The target is a DUF2188 domain-containing protein from Nonomuraea.

Target sequence: MGHHHTPCTPRPARQLFEITALDAAGEQWHTIGWGVDRAEAETVAQDCVTRPVSPYRAARVRHDGRLIAEHHRRAR

Starting nanobody, numbered sequentially along the chain: EVQLVESGGGLVQPGRSLTLSCAASGFTFDLQIMGWYRQAPGKQRELVAAIFRDITSIADSVKGRFTISRDNAKNSIYLQMNSLRPEDTALYYCAAYERAIRKFYWGQGTQVTVSS

A model of the two together, with the target as the first chain:
């Protein structure tokens, strides 16, 4: 039989994932989305640079203020 | 129609506190990621804080001073700003992100000015 315990250590705080994208002129990074986990955020970022018509040349995933992934539109 | 209405901005002295509110309508509130951005003159808009259900993100520049929260009964989010500094002076925007359609919504902004 188990019994309920208050955790002895704090639960790790989850952080949201921010997706930003660089406009085609290469001048500014714009927030284009958010994800609740890395996989969702990476999908948004990858779709941003792989679809045939996009106003963006690159996309980044940021988490807790840190850059964790960057994707670039292929020249061809 | 989605609407985001900010309030609570104003002029305050350094070291004081201020609470911003954003009331949202036009979507299922609990499903949206919401947050606060700010833009100072001559600078790009920057993330301050974001919240989704029980998950929060806070920008490093305001960690320990600002706290984001939500009240689902009032369809609102809040930004508690403590220990305000002159560099916190900016136009503060409420934002909502509808994940299902990958769409951002922005409020009109509320001005916060921190000056002696």

All structures and binding effects described here come from calculation rather than experiment.

## Round 1: T56S + Y97L

Binder Thr56, in CDR2, only grazes target Arg14, Gln15 and Leu16, while Tyr97, in CDR3, rests against target Gly33 and Trp34. The pair of substitutions is predicted to be deleterious, and the starting sequence remains the working design. No reliable binding geometry emerges. Glycine leaves its backbone exposed, and a flat ring may cover it better than branched leucine does.

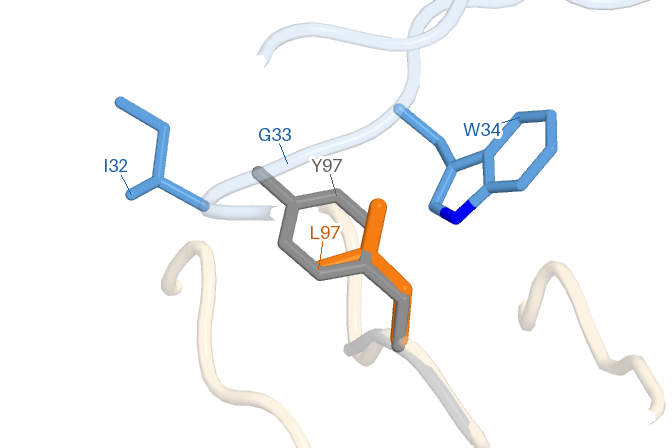
Y97L, overlaid on the earlier pose, with the old side chain gray, the new one orange, and target Ile32, Gly33 and Trp34 blue. Only one of the repeated predictions is pictured each time, with dashes for its possible hydrogen bonds; the description keeps to bonds found in a majority of the models.

## Round 2: I33V + T56E

Binder Ile33, in CDR1, contacts target Leu16 and Trp34, and Thr56 lies loosely beside target Arg14 to Leu16. The calculation favors this variant, which becomes the working design. Val33 retains the Trp34 contact, Glu56 stays peripheral, and framework Tyr37 gains a hydrogen bond to target Thr31. The smaller valine may let the binder settle differently, but neither substitution can be credited alone.

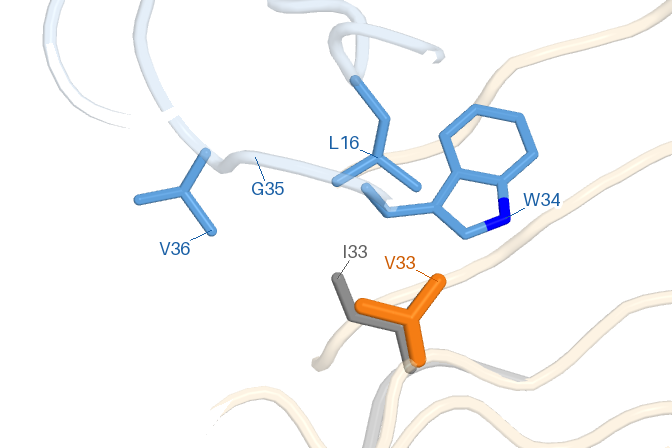
I33V beside target Leu16, Trp34, Gly35 and Val36.

## Round 3: A50I + R99H

Binder Ala50, in CDR2, touches target Trp34. Arg99, in CDR3, lies against target Val36 and forms a salt bridge with target Glu40. The combination is computed to be strongly unfavorable and is discarded. Ile50 additionally reaches target Leu16, but His99 leaves Val36 and offers Glu40 only a hydrogen bond. Histidine, shorter and mostly uncharged, is probably a poor stand-in for arginine.

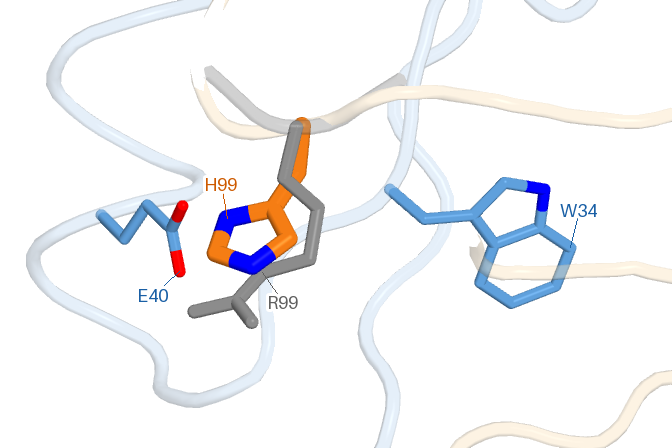
R99H near target Trp34 and Glu40, with the old binder overlaid on the new pose.

## Round 4: I58H + Y97L

Binder Ile58, in CDR2, has no consistent target contact, whereas Tyr97 covers target Gly33 and Trp34. The variant is a much poorer predicted binder and is dropped. It cannot be placed on the target with confidence. The recurrence of Y97L casts suspicion on the loss of the ring, although His58 may contribute.

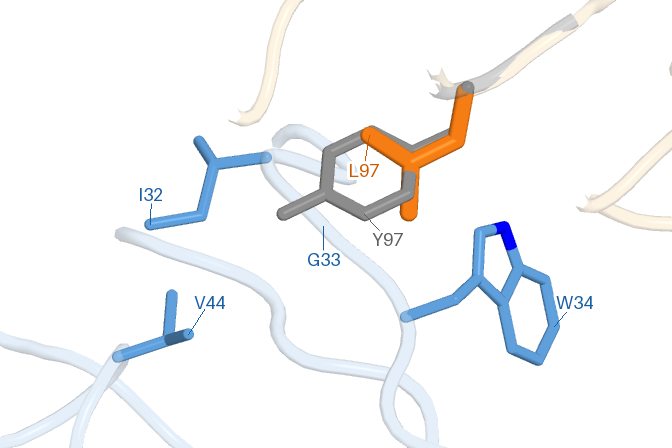
Y97L, overlaid on the earlier pose, with target Ile32, Gly33, Trp34 and Val44.

## Round 5: F52I + Y97Q

Two binder rings are replaced: Phe52, in CDR2, which contacts target Leu16 and Val36, and Tyr97, over target Gly33 and Trp34. The change is predicted to destabilize the complex greatly and is not kept. Without a dependable model of the new contacts, lost nonpolar packing at either site is only a plausible explanation.

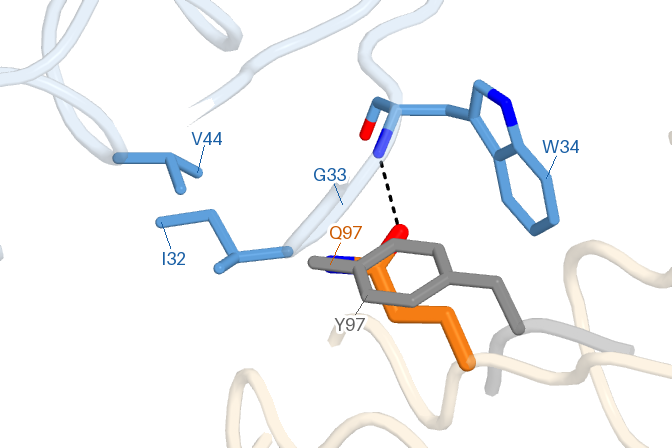
Y97Q with target Ile32, Gly33, Trp34 and Val44.

## Round 6: A50V + I55A + E56T

In the binder's CDR2, Ala50 touches target Trp34, Ile55 lies along target Arg14, Gln15 and Leu16, and Glu56 skims the same stretch. Together the substitutions are predicted to be beneficial, and all enter the working design. Val50 adds contact with Leu16, Ala55 keeps Gln15 and Leu16, and Thr56 merely brushes Leu16. Redistributing bulk may improve the fit, though this round cannot apportion the gain.

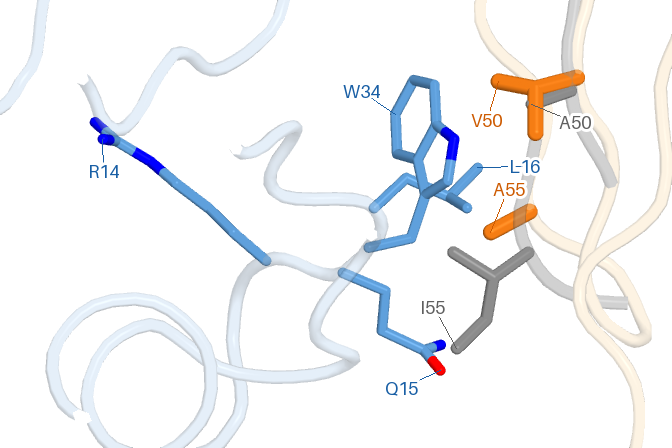
I55A and A50V with target Arg14, Gln15, Leu16 and Trp34.

## Round 7: A55L + Y97W + R99G

Binder Ala55 contacts target Gln15 and Leu16, Tyr97 contacts target Gly33 and Trp34, and Arg99 spans target Val36 and Glu40. The calculation strongly disfavors the set, so the working design stands. Leu55 reaches target Arg14 and Trp97 hydrogen-bonds to the Trp34 backbone, but Gly99 cannot form a salt bridge. Framework Gln44 also loses its hydrogen bond to the backbone of target Trp29. These losses appear to outweigh the additions.

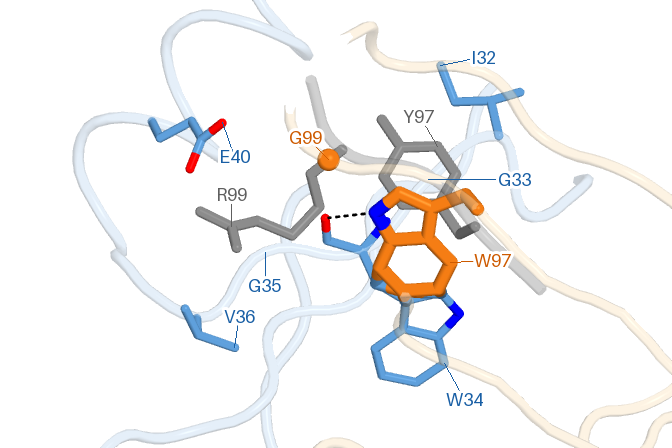
Y97W and R99G with target Ile32 through Val36 and Glu40.

## Round 8: Y97W + R99Q

Binder Tyr97 again starts on target Gly33 and Trp34, and Arg99 on target Val36 and Glu40. This pair is predicted to be highly deleterious and is set aside. Trp97 makes the same backbone bond, and binder Gln44 again loses its own. Gln99 preserves the Val36 contact without the salt bridge, suggesting that charge matters here, although tryptophan may carry a separate cost.

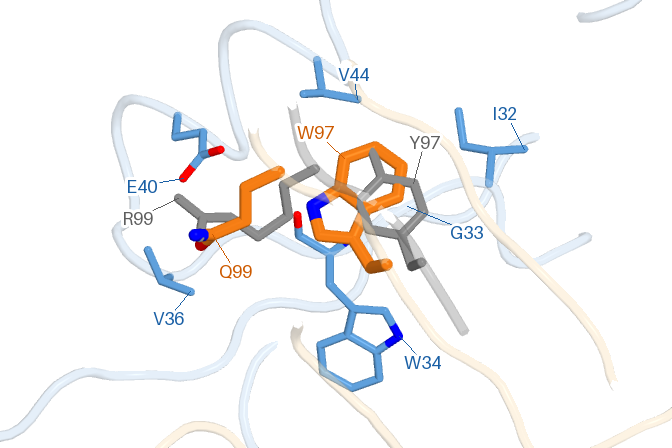
Y97W and R99Q with target Gly33, Trp34, Val36 and Glu40.

## Round 9: F52Y + S57G

Binder Phe52 sits against target Leu16 and Val36, while Ser57, also in CDR2, lightly touches target Leu16 and Asp64. The result is computed to be very unfavorable, and neither substitution is retained. The bound arrangement is uncertain. A hydroxyl may be costly to bury against nonpolar residues, or glycine may loosen the loop.

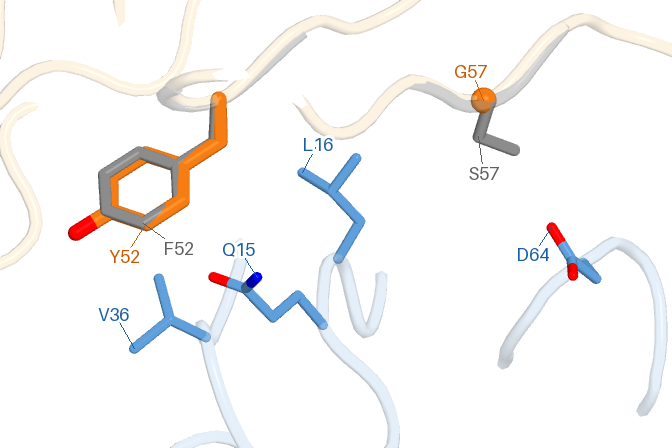
F52Y and S57G, overlaid on the earlier pose, with target Gln15, Leu16, Val36 and Asp64.

## Round 10: Q32N + V50A + Y97L

Binder Gln32, in CDR1, makes no lasting contact; Val50 touches target Leu16 and Trp34, and Tyr97 covers target Gly33 and Trp34. Predicted binding is far poorer, leaving the working design unchanged. As with the earlier Leu97 variants, no trustworthy complex is obtained, which points toward the shared substitution.

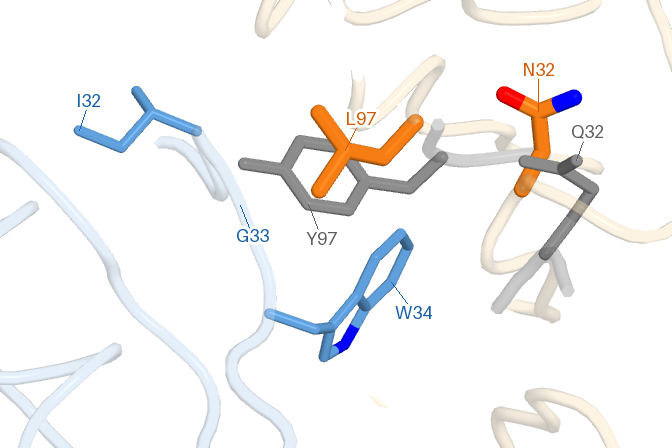
Y97L and Q32N with target Ile32, Gly33 and Trp34.

## Round 11: S57K + Y97F

Binder Ser57 grazes target Leu16 and Asp64, and Tyr97 rests on target Gly33 and Trp34. The pair is disfavored by the calculation and is not adopted. Lys57 forms a salt bridge with Asp64, and Phe97 extends its packing to target Ile32 and Val44, while binder Gln44 loses its bond to target Trp29. The contacts do not readily explain the result, although exposed salt bridges often contribute little.

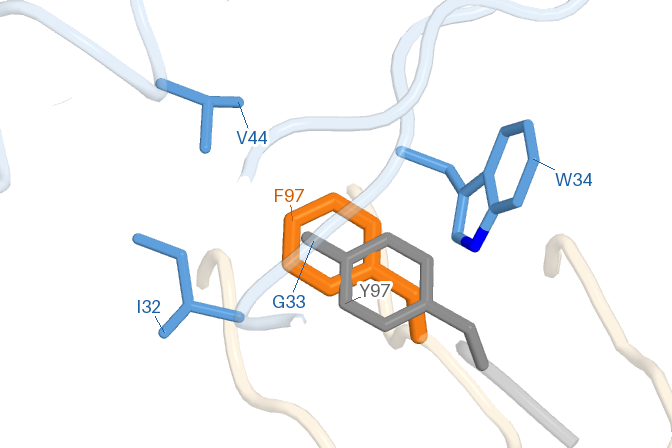
Y97F with target Ile32, Gly33, Trp34 and Val44.

## Round 12: V50A + T56E

Binder Val50 contacts target Leu16 and Trp34, whereas Thr56 hardly reaches Leu16. The substitutions are predicted to stabilize the complex and are carried forward. Ala50 keeps the Trp34 contact, though binder Phe104 loses it. Glu56 meets target Ala13 and forms backbone-to-backbone hydrogen bonds with target Arg14 and Leu16. Nearby, binder Asp54 gains a salt bridge to Arg14, Ala55 touches Arg14, and Ser57 touches Trp34.

This working design differs from that of round 2 only by I55A. The smaller side chain therefore seems to let CDR2 lie closer along the target backbone, at least when Glu56 is present.

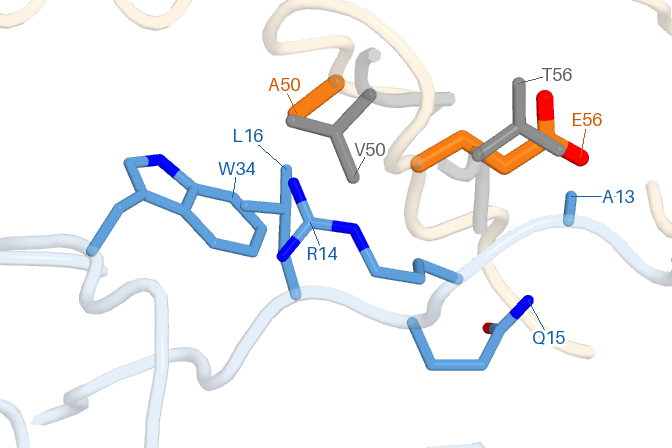
T56E and V50A with target Ala13 through Leu16 and Trp34.

## Round 13: R99Y + F104M

In CDR3, binder Arg99 engages target Val36 and Glu40, and Phe104 lies across the target strand at Thr31, Ile32 and Gly33. The variant is computed to be markedly unfavorable and is discarded. Tyr99 replaces the salt bridge with a hydrogen bond, Met104 misses Gly33, and binder Tyr37 trades its hydrogen bond to target Trp34 for one to Thr31. Lost charge and reduced strand coverage may both contribute.

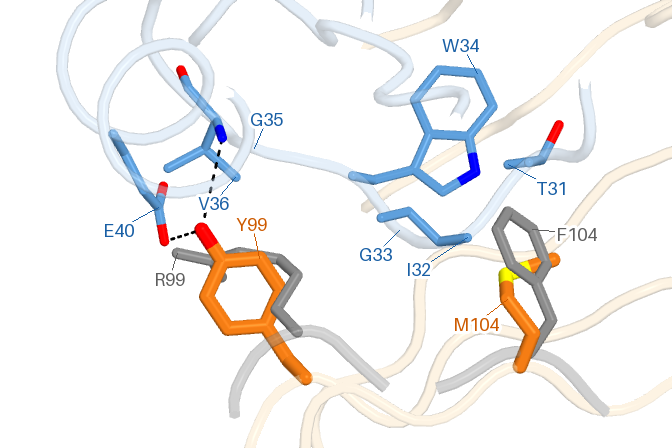
F104M and R99Y near target Thr31 through Val36 and Glu40, with the old binder overlaid on the new pose.

## Round 14: S57V + F104W

Binder Ser57 touches target Trp34, and Phe104 covers target Thr31 to Gly33. The change is predicted to be roughly neutral, so the working design stays. Val57 adds target Leu16, while Trp104 exchanges Gly33 for Trp34 and hydrogen-bonds to the backbone of target Ile32. Binder Glu56, however, loses its backbone pairing, and the gains and losses may cancel.

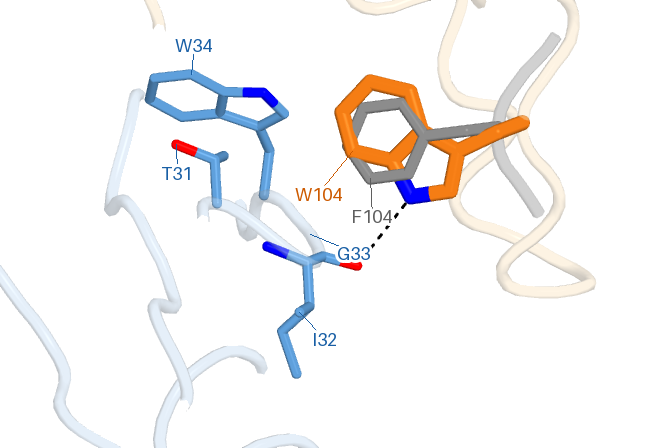
F104W with target Thr31, Ile32, Gly33 and Trp34.

## Round 15: I51V + S57L + Y97F

Binder Ile51, in CDR2, brushes target Leu16; Ser57 touches target Trp34, and Tyr97 covers target Gly33 and Trp34. The variant is a far poorer predicted binder and is dropped. Val51 remains marginal, Leu57 contacts Leu16 instead of Trp34, and Phe97 keeps the ring contacts. Such modest changes leave the large penalty unexplained, though this round and round 11 both enlarge residue 57 and remove the Tyr97 hydroxyl.

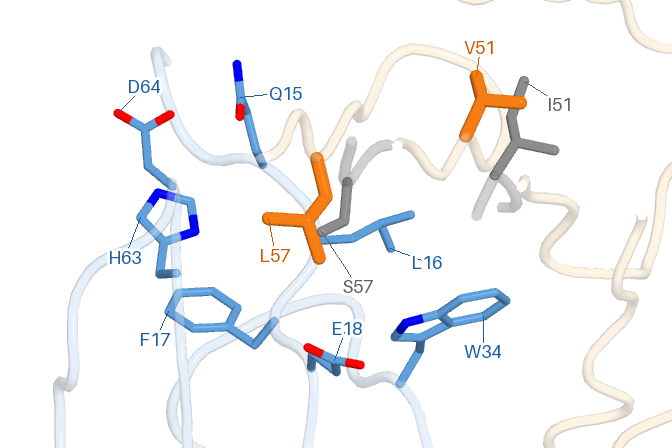
S57L and I51V with target Gln15 through Glu18, Trp34, His63 and Asp64.

## Round 16: V33I + E56T + Y97N

Binder Val33 touches target Trp34, Glu56 pairs with the backbone of target Arg14 and Leu16, and Tyr97 rests on target Gly33 and Trp34. The set is predicted to be severely deleterious and is not kept. No clear binding mode is found. Ile33 and Thr56 both occur in earlier working designs, making loss of the ring the likeliest cause.

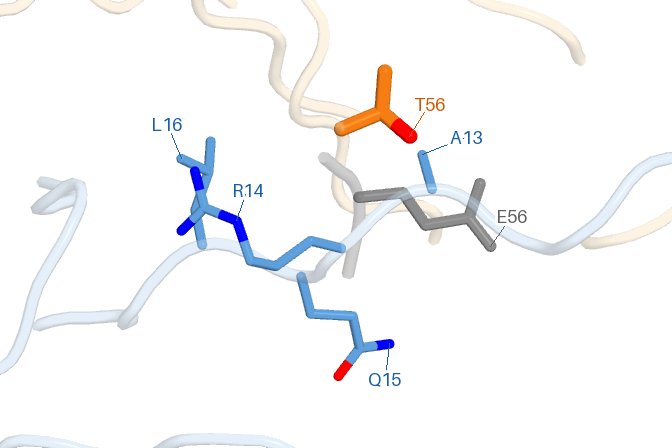
E56T with target Ala13, Arg14, Gln15 and Leu16.

## Round 17: D54Y + A55Y + F104I

Binder Asp54 forms a salt bridge with target Arg14, Ala55 contacts target Arg14 and Leu16, and Phe104 covers target Thr31 to Gly33. The substitutions are predicted to destabilize the complex and are rejected. Tyr55 reaches target Val36, but Tyr54 forfeits the salt bridge, Ile104 retains only Thr31, and binder Glu56 loses its backbone bond to Leu16. Any of these losses could be responsible.

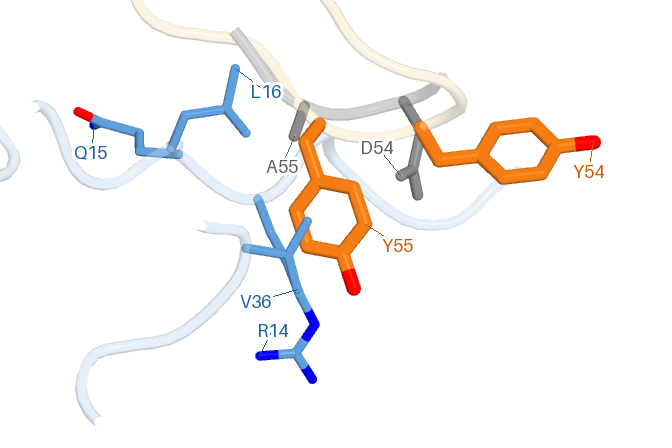
A55Y and D54Y with target Arg14, Gln15, Leu16 and Val36.

## The final design

The best design is that of round 12, I33V + I55A + T56E relative to the start. It is a far better predicted binder than the starting nanobody, with a confidently modelled interface.

Final sequence: EVQLVESGGGLVQPGRSLTLSCAASGFTFDLQVMGWYRQAPGKQRELVAAIFRDAESIADSVKGRFTISRDNAKNSIYLQMNSLRPEDTALYYCAAYERAIRKFYWGQGTQVTVSS

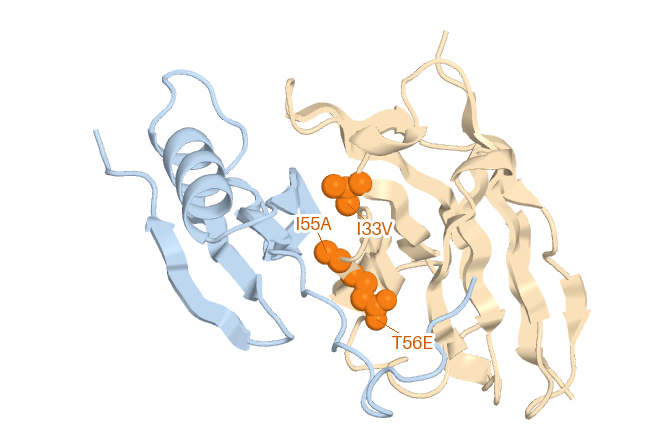
The final complex, with the target pale blue, the binder pale orange, and side chains that differ from the start as orange spheres.

The predictions favor a binder that surrounds target Trp34 with compact side chains at 33, 50 and 57, supported by framework Leu47 and a hydrogen bond from Tyr37. Binder rings cover the adjoining surface: Tyr97 on target Gly33 and Trp34, Phe52 on target Leu16 and Val36, and Phe104, or possibly tryptophan, along the strand at target Thr31.

Around this core, the models favor complementary charges, pairing binder Arg99, Arg102 and Asp54 with target Glu40, Asp47 and Arg14, respectively. They also favor a small Ala55 beside Glu56, where CDR2 pairs with the target backbone.

Because substitutions are tested in groups, individual preferences remain inferences. The predictions argue most consistently against a nonaromatic residue at binder position 97, where even other rings appear only in disfavored variants, and against giving up the long, positively charged side chain at 99.